Exploring antibody mutants against a DUF5666 domain-containing protein

The target is a DUF5666 domain-containing protein: MASAPKAFYRAALPTALTAVYTVPAAGQAVITNIVATNSATTSASVTVRLGGVPLLANVGIAPHGVLTLDVRQVLNAGDKIEVQGNAAQALTHISGVEVS

The starting antibody Fv, numbered sequentially along each chain, is: VH: QVQLVESGGGVVRPGRSLRLSCAASGFTFSDYNMNWVRQAPGKGLEWVAYIDYYGDFKYYRDSVKGRFTISRDDSKNTLYLQMNSLRTEDTAVYYCARRTELQVGPPFPANVMDVWGLGTTVTVSS VL: DIVMTQSPLSLSVTPGEPASISCRSSQSLLFYGGLSLLDWYLQKPGHSPQLLIYLASYRFSGVPDRFSGSGSGTEYTLKISRVEAEDVGVYYCMQGYDIPYTFGQGTKLEIK

Predicted structure:
Amino acid sequence: MASAPKAFYRAALPTALTAVYTVPAAGQAVITNIVATNSATTSASVTVRLGGVPLLANVGIAPHGVLTLDVRQVLNAGDKIEVQGNAAQALTHISGVEVS
Amino acid sequence: QVQLVESGGGVVRPGRSLRLSCAASGFTFSDYNMNWVRQAPGKGLEWVAYIDYYGDFKYYRDSVKGRFTISRDDSKNTLYLQMNSLRTEDTAVYYCARRTELQVGPPFPANVMDVWGLGTTVTVSS
Amino acid sequence: DIVMTQSPLSLSVTPGEPASISCRSSQSLLFYGGLSLLDWYLQKPGHSPQLLIYLASYRFSGVPDRFSGSGSGTEYTLKISRVEAEDVGVYYCMQGYDIPYTFGQGTKLEIK
Repeated sequence: MASAPKAFYRAALPTALTAVYTVPAAGQAVITNIVATNSATTSASVTVRLGGVPLLANVGIAPHGVLTLDVRQVLNAGDKIEVQGNAAQALTHISGVEVS
Repeated sequence: QVQLVESGGGVVRPGRSLRLSCAASGFTFSDYNMNWVRQAPGKGLEWVAYIDYYGDFKYYRDSVKGRFTISRDDSKNTLYLQMNSLRTEDTAVYYCARRTELQVGPPFPANVMDVWGLGTTVTVSS
Repeated sequence: DIVMTQSPLSLSVTPGEPASISCRSSQSLLFYGGLSLLDWYLQKPGHSPQLLIYLASYRFSGVPDRFSGSGSGTEYTLKISRVEAEDVGVYYCMQGYDIPYTFGQGTKLEIK
């Protein structure tokens, strides 16, 4: 069993719901940290789904605000990380460990 | 073959309602975000509404917000647009369009309208 | 709202000659990762729109290689190296960067 640190996502959130990572066959992943920062002058929202279930469901971030989560969320083979926002500039980092 | 077919258009007077349907076939409808796009006679394309593939988040252009409702029934492979309080400026051909990811490198999928329906005509006139 | 401005709005081209269509956005469409959320669609006479180019420069499956897209930020160009009769129609750029999603006015391409 090998594990490696991984940045699963590092970008602004698309306005259309998007699968940005799928756990490889015979693998696992552990999400350990999510940070989203709103660089805009209007409110932003953050949606993150893990394995089809919302971890963050349309969570609001004030202008120039930040959202930070420390978590230990396990993803099994075939599970997806899906992301969506309703403002262009909620910059989101999803980090953790990929296990093979 | 992948196909989208709209129906439910017609001629109605202002203030009335119509419900558009978009029947999907040839793909797993429940995997896809969906859009409605319209085109007034002799005019360009205008995005109207979006729904994600879980049906949880819906977006509308401002001119239809509060009057139109996008919805989906994945068991029937069908997208809907309920149009209430119709106005003459809503006269258009209405297209449904499938929105899908086209992977371009690991962290950044494209999200594009890769399949369009045939269109259904809505005419609002007094 | 992000305003998309196309030029020219109409273009008449001799078969076999090149054509170029520009699209300008009122704000940057550049997404992190270095890609622009700008797509090109063609609507042939009497038909539904069809996708040609996505992310400014990627050809959709089945689109001939005479079509190419370029640009970044606020300035984008669709080029047709040698126009053919089946290329007639209205070309639209569209931004997928922010709600509401918006199209350019369209560029009508005709054969001389």

All structures and binding changes here are computed predictions, not laboratory measurements.

Q: For predicted binding, is changing heavy tyrosine 53 to phenylalanine an upgrade or a downgrade on the starting template?

A: A large downgrade. In CDR-H2, Tyr53 rests against target Leu17 and Glu82 and hydrogen-bonds to the latter. Phenylalanine lacks only the hydroxyl, yet the mutant cannot be placed reliably, suggesting that this bond matters.

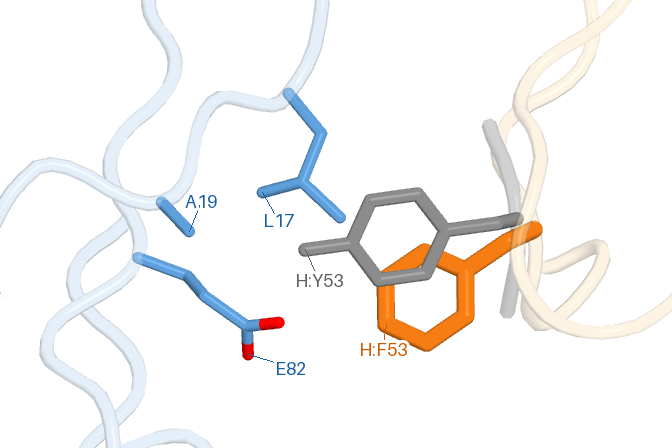
Heavy tyrosine 53 (gray) to phenylalanine (orange), with target Leu17, Ala19 and Glu82 (blue). In every panel, a dashed line is a polar contact in that particular model; the text counts only contacts that most of the models share.

Q: Does heavy aspartate 52 to serine improve predicted binding over the template?

A: No, it declines sharply. Asp52, also in CDR-H2, touches target Leu17, and with serine the binding arrangement becomes uncertain. Aspartate may help shape the loop.

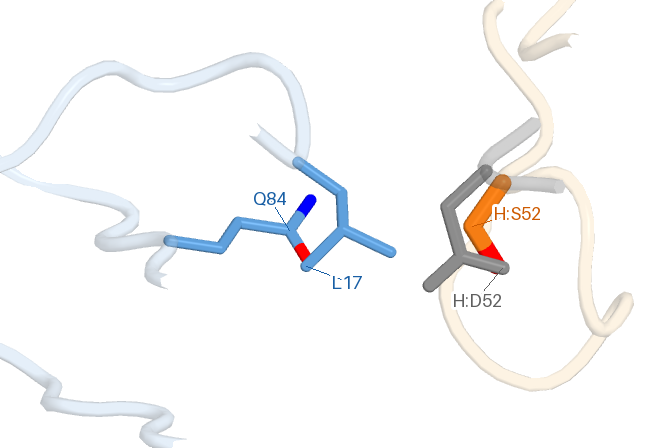
Heavy aspartate 52 to serine, with target Leu17 and Gln84.

Q: Should heavy tyrosine 53 to aspartate, with heavy glutamate 101 to leucine, bind worse than the template?

A: Yes, far worse in the prediction, with no dependable fit. Aspartate removes the ring and could repel target Glu82. Leucine cannot replace the hydrogen bond from Glu101, in CDR-H3, to the backbone of target Ala19. Either change could be responsible.

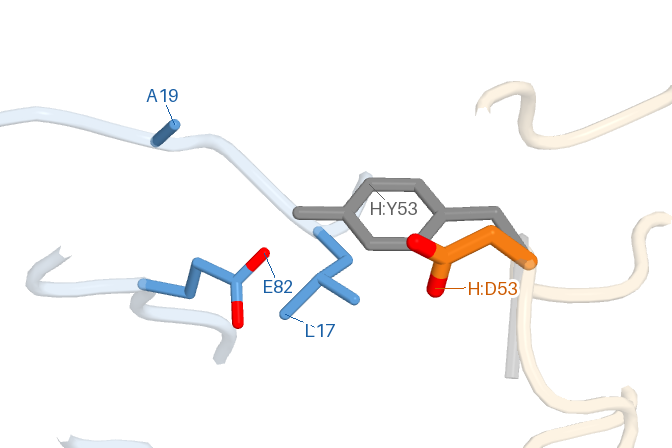
Heavy tyrosine 53 to aspartate, with target Leu17, Ala19 and Glu82.

Q: Does heavy glutamate 101 to glutamine alone make a better predicted binder?

A: No, a much poorer one. Glu101 contacts target Thr18 as well as Ala19. Glutamine has a similar shape but leaves the complex uncertain, so the charge may matter.

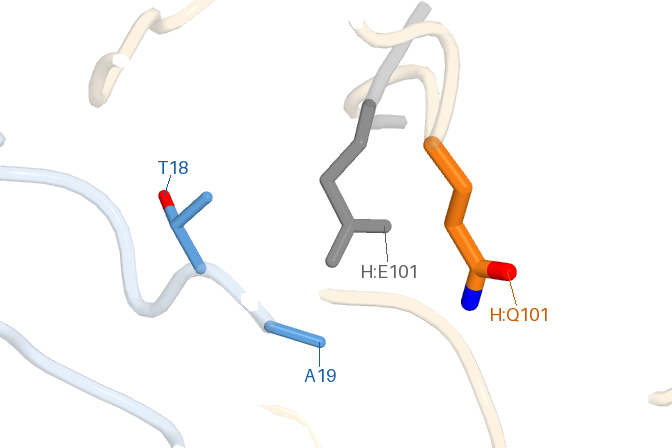
Heavy glutamate 101 to glutamine, with target Thr18 and Ala19.

Q: Does heavy phenylalanine 57 to leucine strengthen the modelled hold on the target?

A: Yes, and this mutant becomes the template. In CDR-H2, Phe57 lies against target Thr47 and Asn58, whereas leucine meets Asn58 and Gln84. Heavy Tyr59 gains a hydrogen bond to target Ser45, and CDR-L3 gains packing, though light Tyr101 loses its bond to target Thr15. The smaller side chain may let its neighbours settle closer.

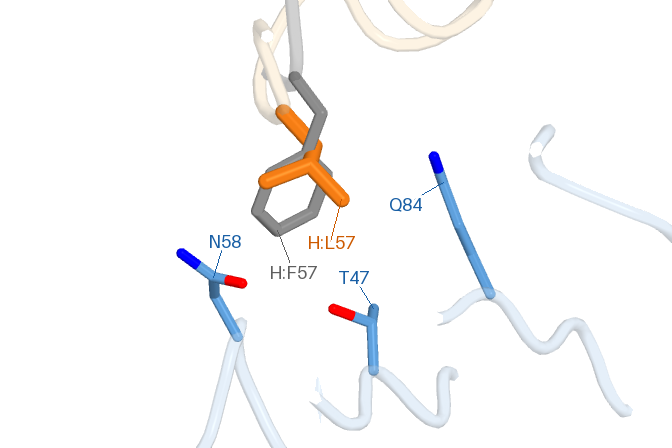
Heavy phenylalanine 57 to leucine, with target Thr47, Asn58 and Gln84.

Q: Is heavy tyrosine 53 to threonine a predicted upgrade or downgrade?

A: A large downgrade. Threonine only grazes target Leu17 and loses Glu82, and new CDR-H3 contacts do not compensate. Together, the replacements here suggest a need for both tyrosine's reach and its hydroxyl.

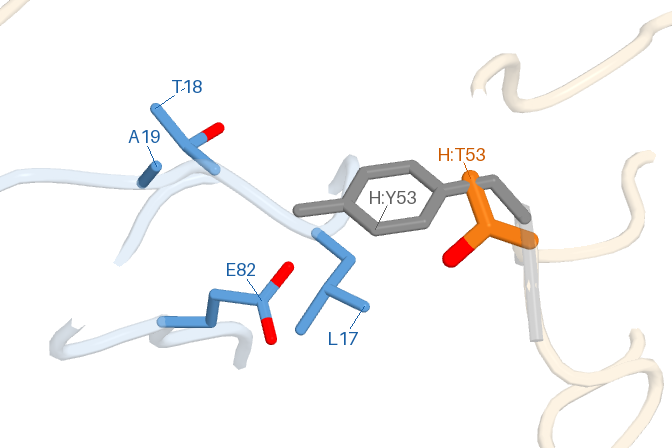
Heavy tyrosine 53 to threonine, with target Leu17, Thr18, Ala19 and Glu82.

Q: Does light tyrosine 32 to leucine improve computed binding?

A: No, it falls steeply. Tyr32, in CDR-L1, leans on target Leu91. Leucine yields no trustworthy arrangement, so hydrophobicity alone seems insufficient.

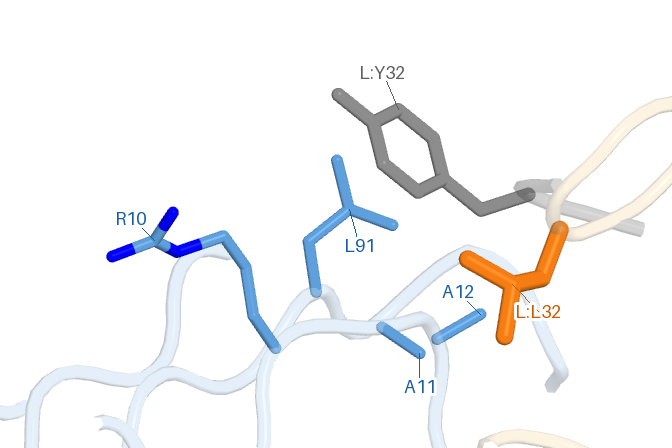
Light tyrosine 32 to leucine, with target Ala11, Ala12 and Leu91.

Q: Should heavy leucine 57 to glutamine, with light tyrosine 97 to leucine, bind worse than the template?

A: Yes, it is predicted to be far worse. Gln57 trades target Asn58 and Gln84 for Leu17. In CDR-L3, Tyr97 packs against target Ala88 and Gln89 and shares a backbone hydrogen bond with Ala88, while leucine merely brushes Thr15. Both sites are disturbed, so the blame cannot be divided.

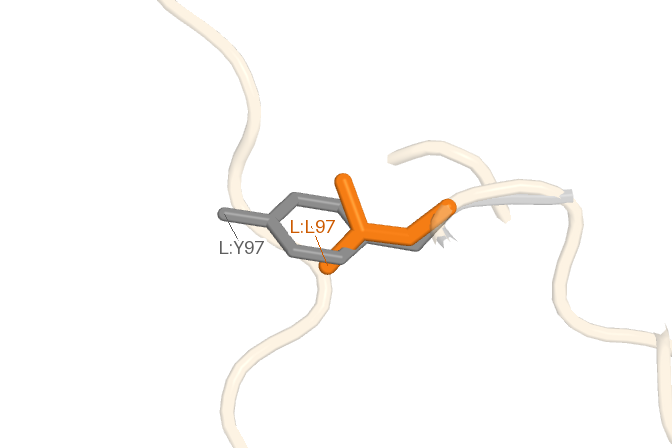
Light tyrosine 97 to leucine, in close-up.

Q: Does heavy tyrosine 50 to alanine, with light phenylalanine 31 to proline, make a better predicted binder?

A: No, a much poorer one, with no reliable placement. Tyr50, in CDR-H2, hydrogen-bonds to target Gln84 and the Leu17 backbone, which alanine's side chain cannot do. Phe31 touches target Ala12 and Ala88, and proline might distort CDR-L1 there.

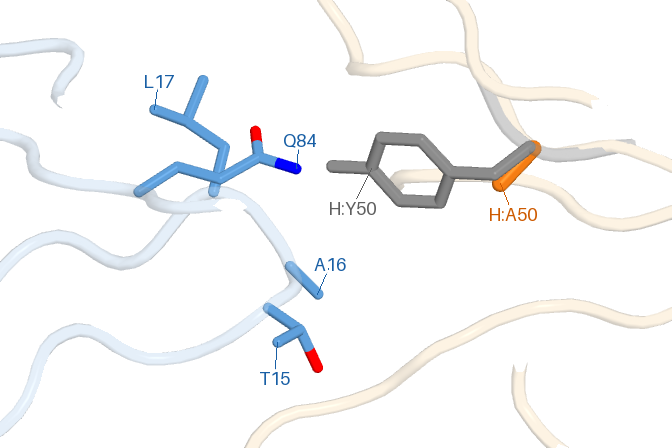
Heavy tyrosine 50 to alanine, with target Ala16, Leu17 and Gln84.

Q: Does heavy aspartate 52 to threonine, with heavy aspartate 56 to arginine, strengthen the modelled hold?

A: No, it weakens greatly, and the fit is uncertain. Asp56, in CDR-H2, forms a salt bridge with target Arg49, so arginine would bring like charges together. Losing Asp52 could also explain the result.

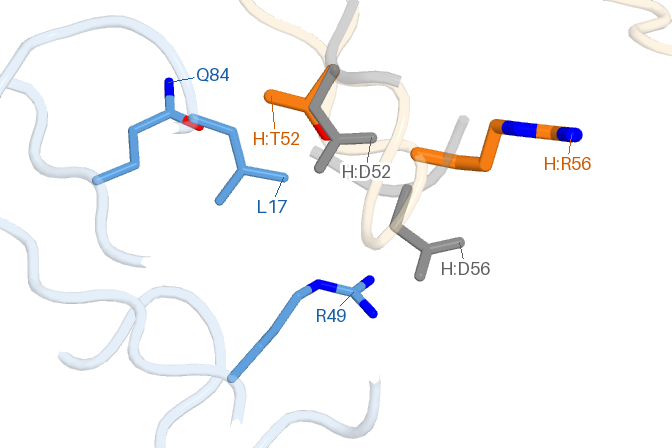
Heavy aspartate 52 to threonine and aspartate 56 to arginine, with target Leu17, Arg49 and Gln84.

Q: Is heavy aspartate 52 to glutamine, with light isoleucine 99 to tyrosine, a predicted upgrade or downgrade?

A: A large downgrade, without a convincing complex. Ile99, in CDR-L3, sits against target Thr15 and Asn86, bonding backbone to backbone with the latter. Tyrosine may crowd this spot, but heavy Asp52 is again missing too.

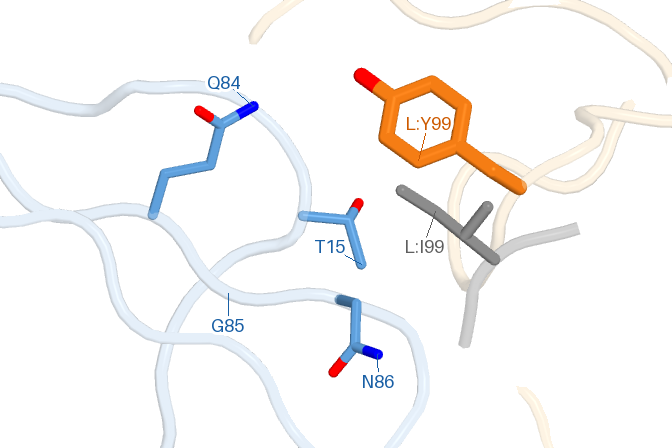
Light isoleucine 99 to tyrosine, with target Thr15, Gln84, Gly85 and Asn86.

Q: Does light phenylalanine 31 to glutamine improve predicted binding?

A: Yes, and the change joins the template. The ring's packing against target Ala12 and Ala88 gives way to a faint touch on Ala12. These contacts do not explain the gain.

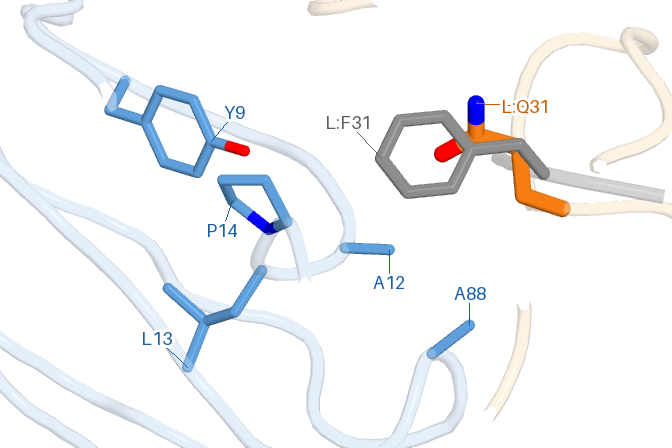
Light phenylalanine 31 to glutamine, with target Ala12, Pro14 and Ala88.

Q: Should returning heavy leucine 57 to phenylalanine make binding worse?

A: Yes, it is predicted to be worse, so leucine stays. The ring reaches target Thr47, Pro54, Ala57 and Asn58 but leaves Gln84, and heavy Tyr59 loses target Asn86. Touching more residues need not mean fitting better.

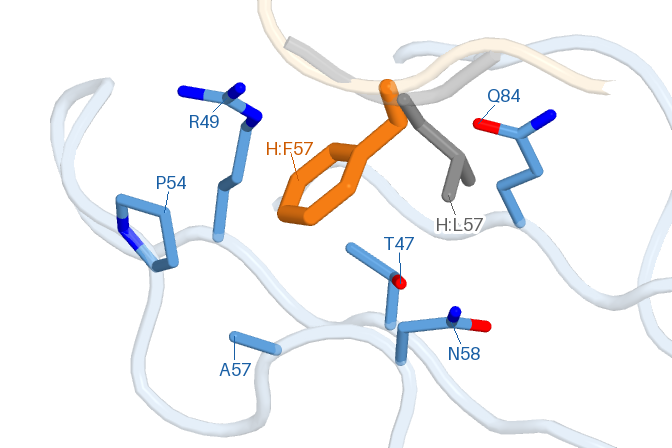
Heavy leucine 57 to phenylalanine, with target Thr47, Pro54, Ala57, Asn58 and Gln84.

Q: Does light tyrosine 97 to lysine make a better predicted binder?

A: No, a much poorer one. Lysine loses target Ala88 and Gln89 and finds no lasting partner. The antibody shifts, and light Ile99 stops packing against target Asn86. The ring probably helps seat CDR-L3.

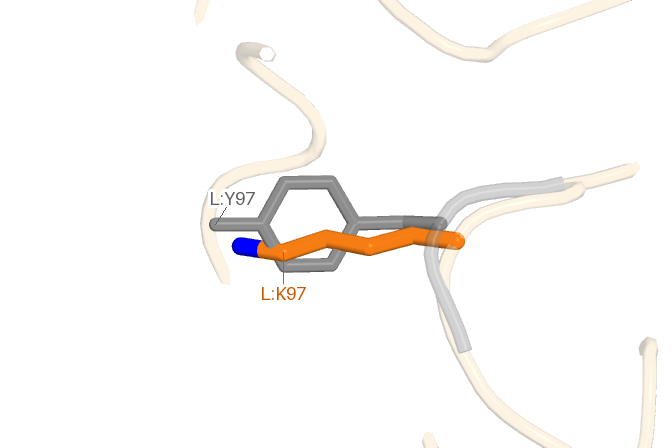
Light tyrosine 97 to lysine, in close-up.

Q: Does heavy tyrosine 54 to asparagine, with light aspartate 98 to tyrosine, strengthen the modelled hold?

A: No, it weakens greatly. Tyr54, in CDR-H2, spans target Leu17, Arg49, Gly52 and Glu82, hydrogen-bonding to Glu82. Asparagine touches and bonds only to Arg49. Light residue 98, in CDR-L3, meets target Ala87 either way, so the heavy change is the likelier cause, though it is not isolated.

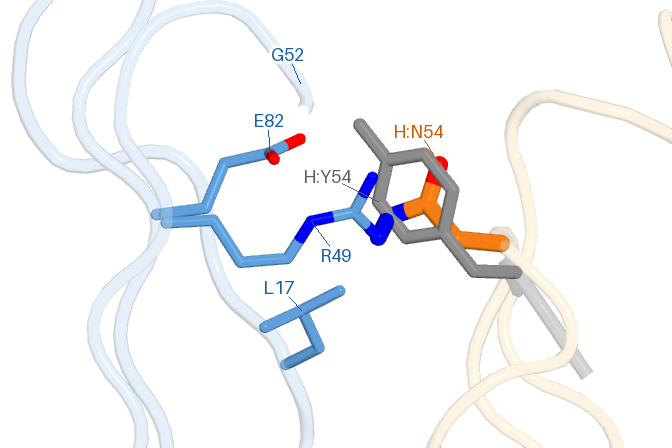
Heavy tyrosine 54 to asparagine, with target Leu17, Arg49, Gly52 and Glu82.

Q: Is heavy tyrosine 54 to tryptophan, with heavy tyrosine 59 to asparagine, a predicted upgrade or downgrade?

A: A large downgrade, with no secure placement. Tryptophan is bulkier and lacks the hydroxyl that bonds to target Glu82. Asparagine may be too short to keep the hydrogen bonds from Tyr59, in CDR-H2, to target Ser45 and Asn58.

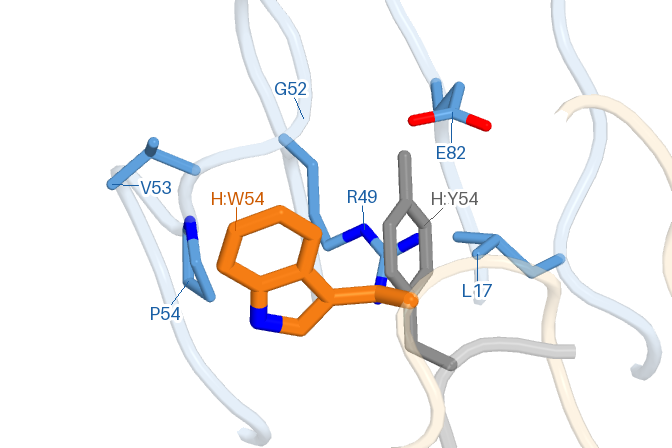
Heavy tyrosine 54 to tryptophan, with target Leu17, Arg49, Gly52 and Glu82.

Q: Does heavy glycine 105 to serine, with light aspartate 98 to serine, improve computed binding?

A: Yes, and both changes enter the template. Heavy residue 105, in CDR-H3, has no consistent target contact before or after. Light Asp98 packs against target Ala87, whereas serine only skims Asn86 and Ala87. The contacts offer no clear explanation, and neither change can be credited alone.

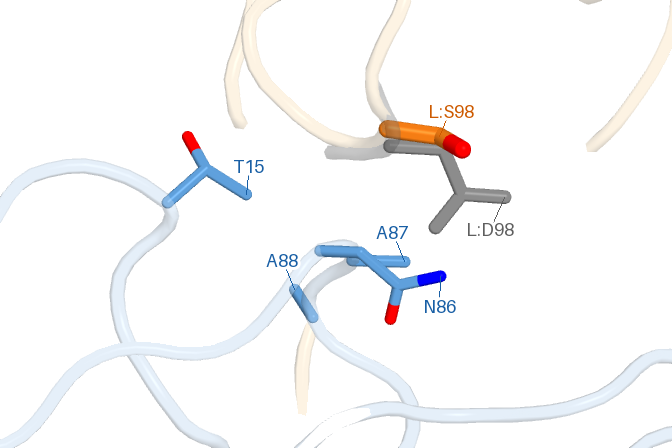
Light aspartate 98 to serine, with target Asn86, Ala87 and Ala88.

Q: Should heavy tyrosine 50 to methionine, with heavy arginine 99 to leucine, bind worse than the template?

A: No, predicted binding is about the same, and the template stays. Methionine keeps target Ala16 but loses the hydrogen bonds to Leu17 and Gln84. Heavy Tyr59 moves from target Ser45 to Gln84, perhaps compensating. Heavy residue 99, in CDR-H3, makes only marginal contact in either form.

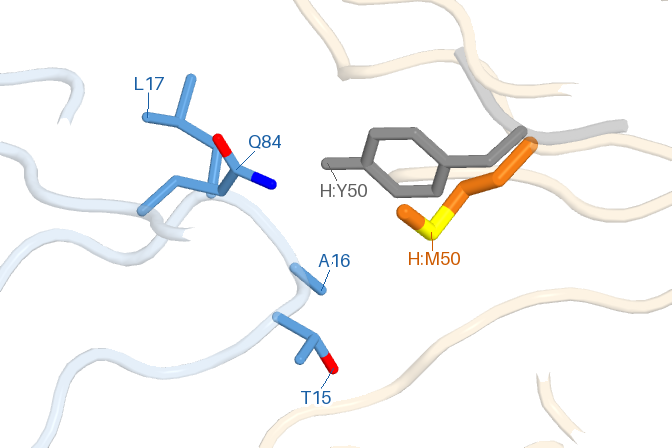
Heavy tyrosine 50 to methionine, with target Ala16, Leu17 and Gln84.

The best design carries heavy phenylalanine 57 to leucine, heavy glycine 105 to serine, light phenylalanine 31 to glutamine and light aspartate 98 to serine. It is predicted to bind far better than the start, and its sequence is: VH: QVQLVESGGGVVRPGRSLRLSCAASGFTFSDYNMNWVRQAPGKGLEWVAYIDYYGDLKYYRDSVKGRFTISRDDSKNTLYLQMNSLRTEDTAVYYCARRTELQVSPPFPANVMDVWGLGTTVTVSS VL: DIVMTQSPLSLSVTPGEPASISCRSSQSLLQYGGLSLLDWYLQKPGHSPQLLIYLASYRFSGVPDRFSGSGSGTEYTLKISRVEAEDVGVYYCMQGYSIPYTFGQGTKLEIK

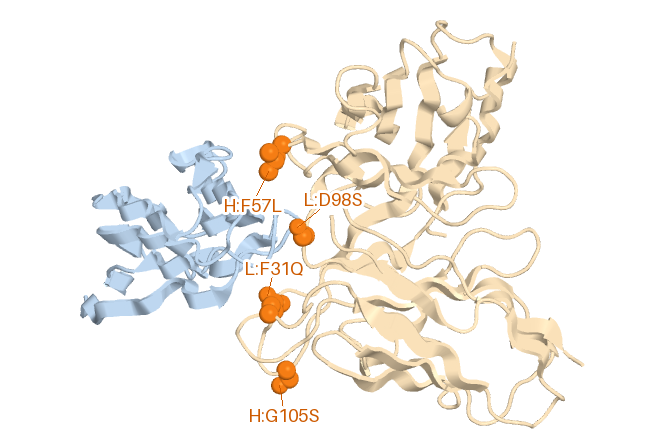
The final complex, with the target pale blue, the antibody pale orange and the changed side chains as orange spheres.

The predictions favor an interface built around CDR-H2. Heavy Tyr53 and Tyr54 offer rings to target Leu17 and hydroxyls to Glu82, heavy Asp52 sits alongside, and heavy Asp56 pairs with target Arg49. Leucine is preferred to phenylalanine at heavy 57. Heavy Tyr50 and Tyr59 add hydrogen bonds, although methionine at 50 is tolerated together with heavy Leu99.

On the light chain, they favor tyrosines at 32 and 97, against target Leu91 and Ala88, and glutamine over phenylalanine at 31, while light Ile99 and Tyr101 hold target Thr15. They argue against trimming the tyrosines that face target Glu82, replacing heavy Asp52 or neutralizing heavy Glu101, and, less certainly, against a positive charge opposite target Arg49.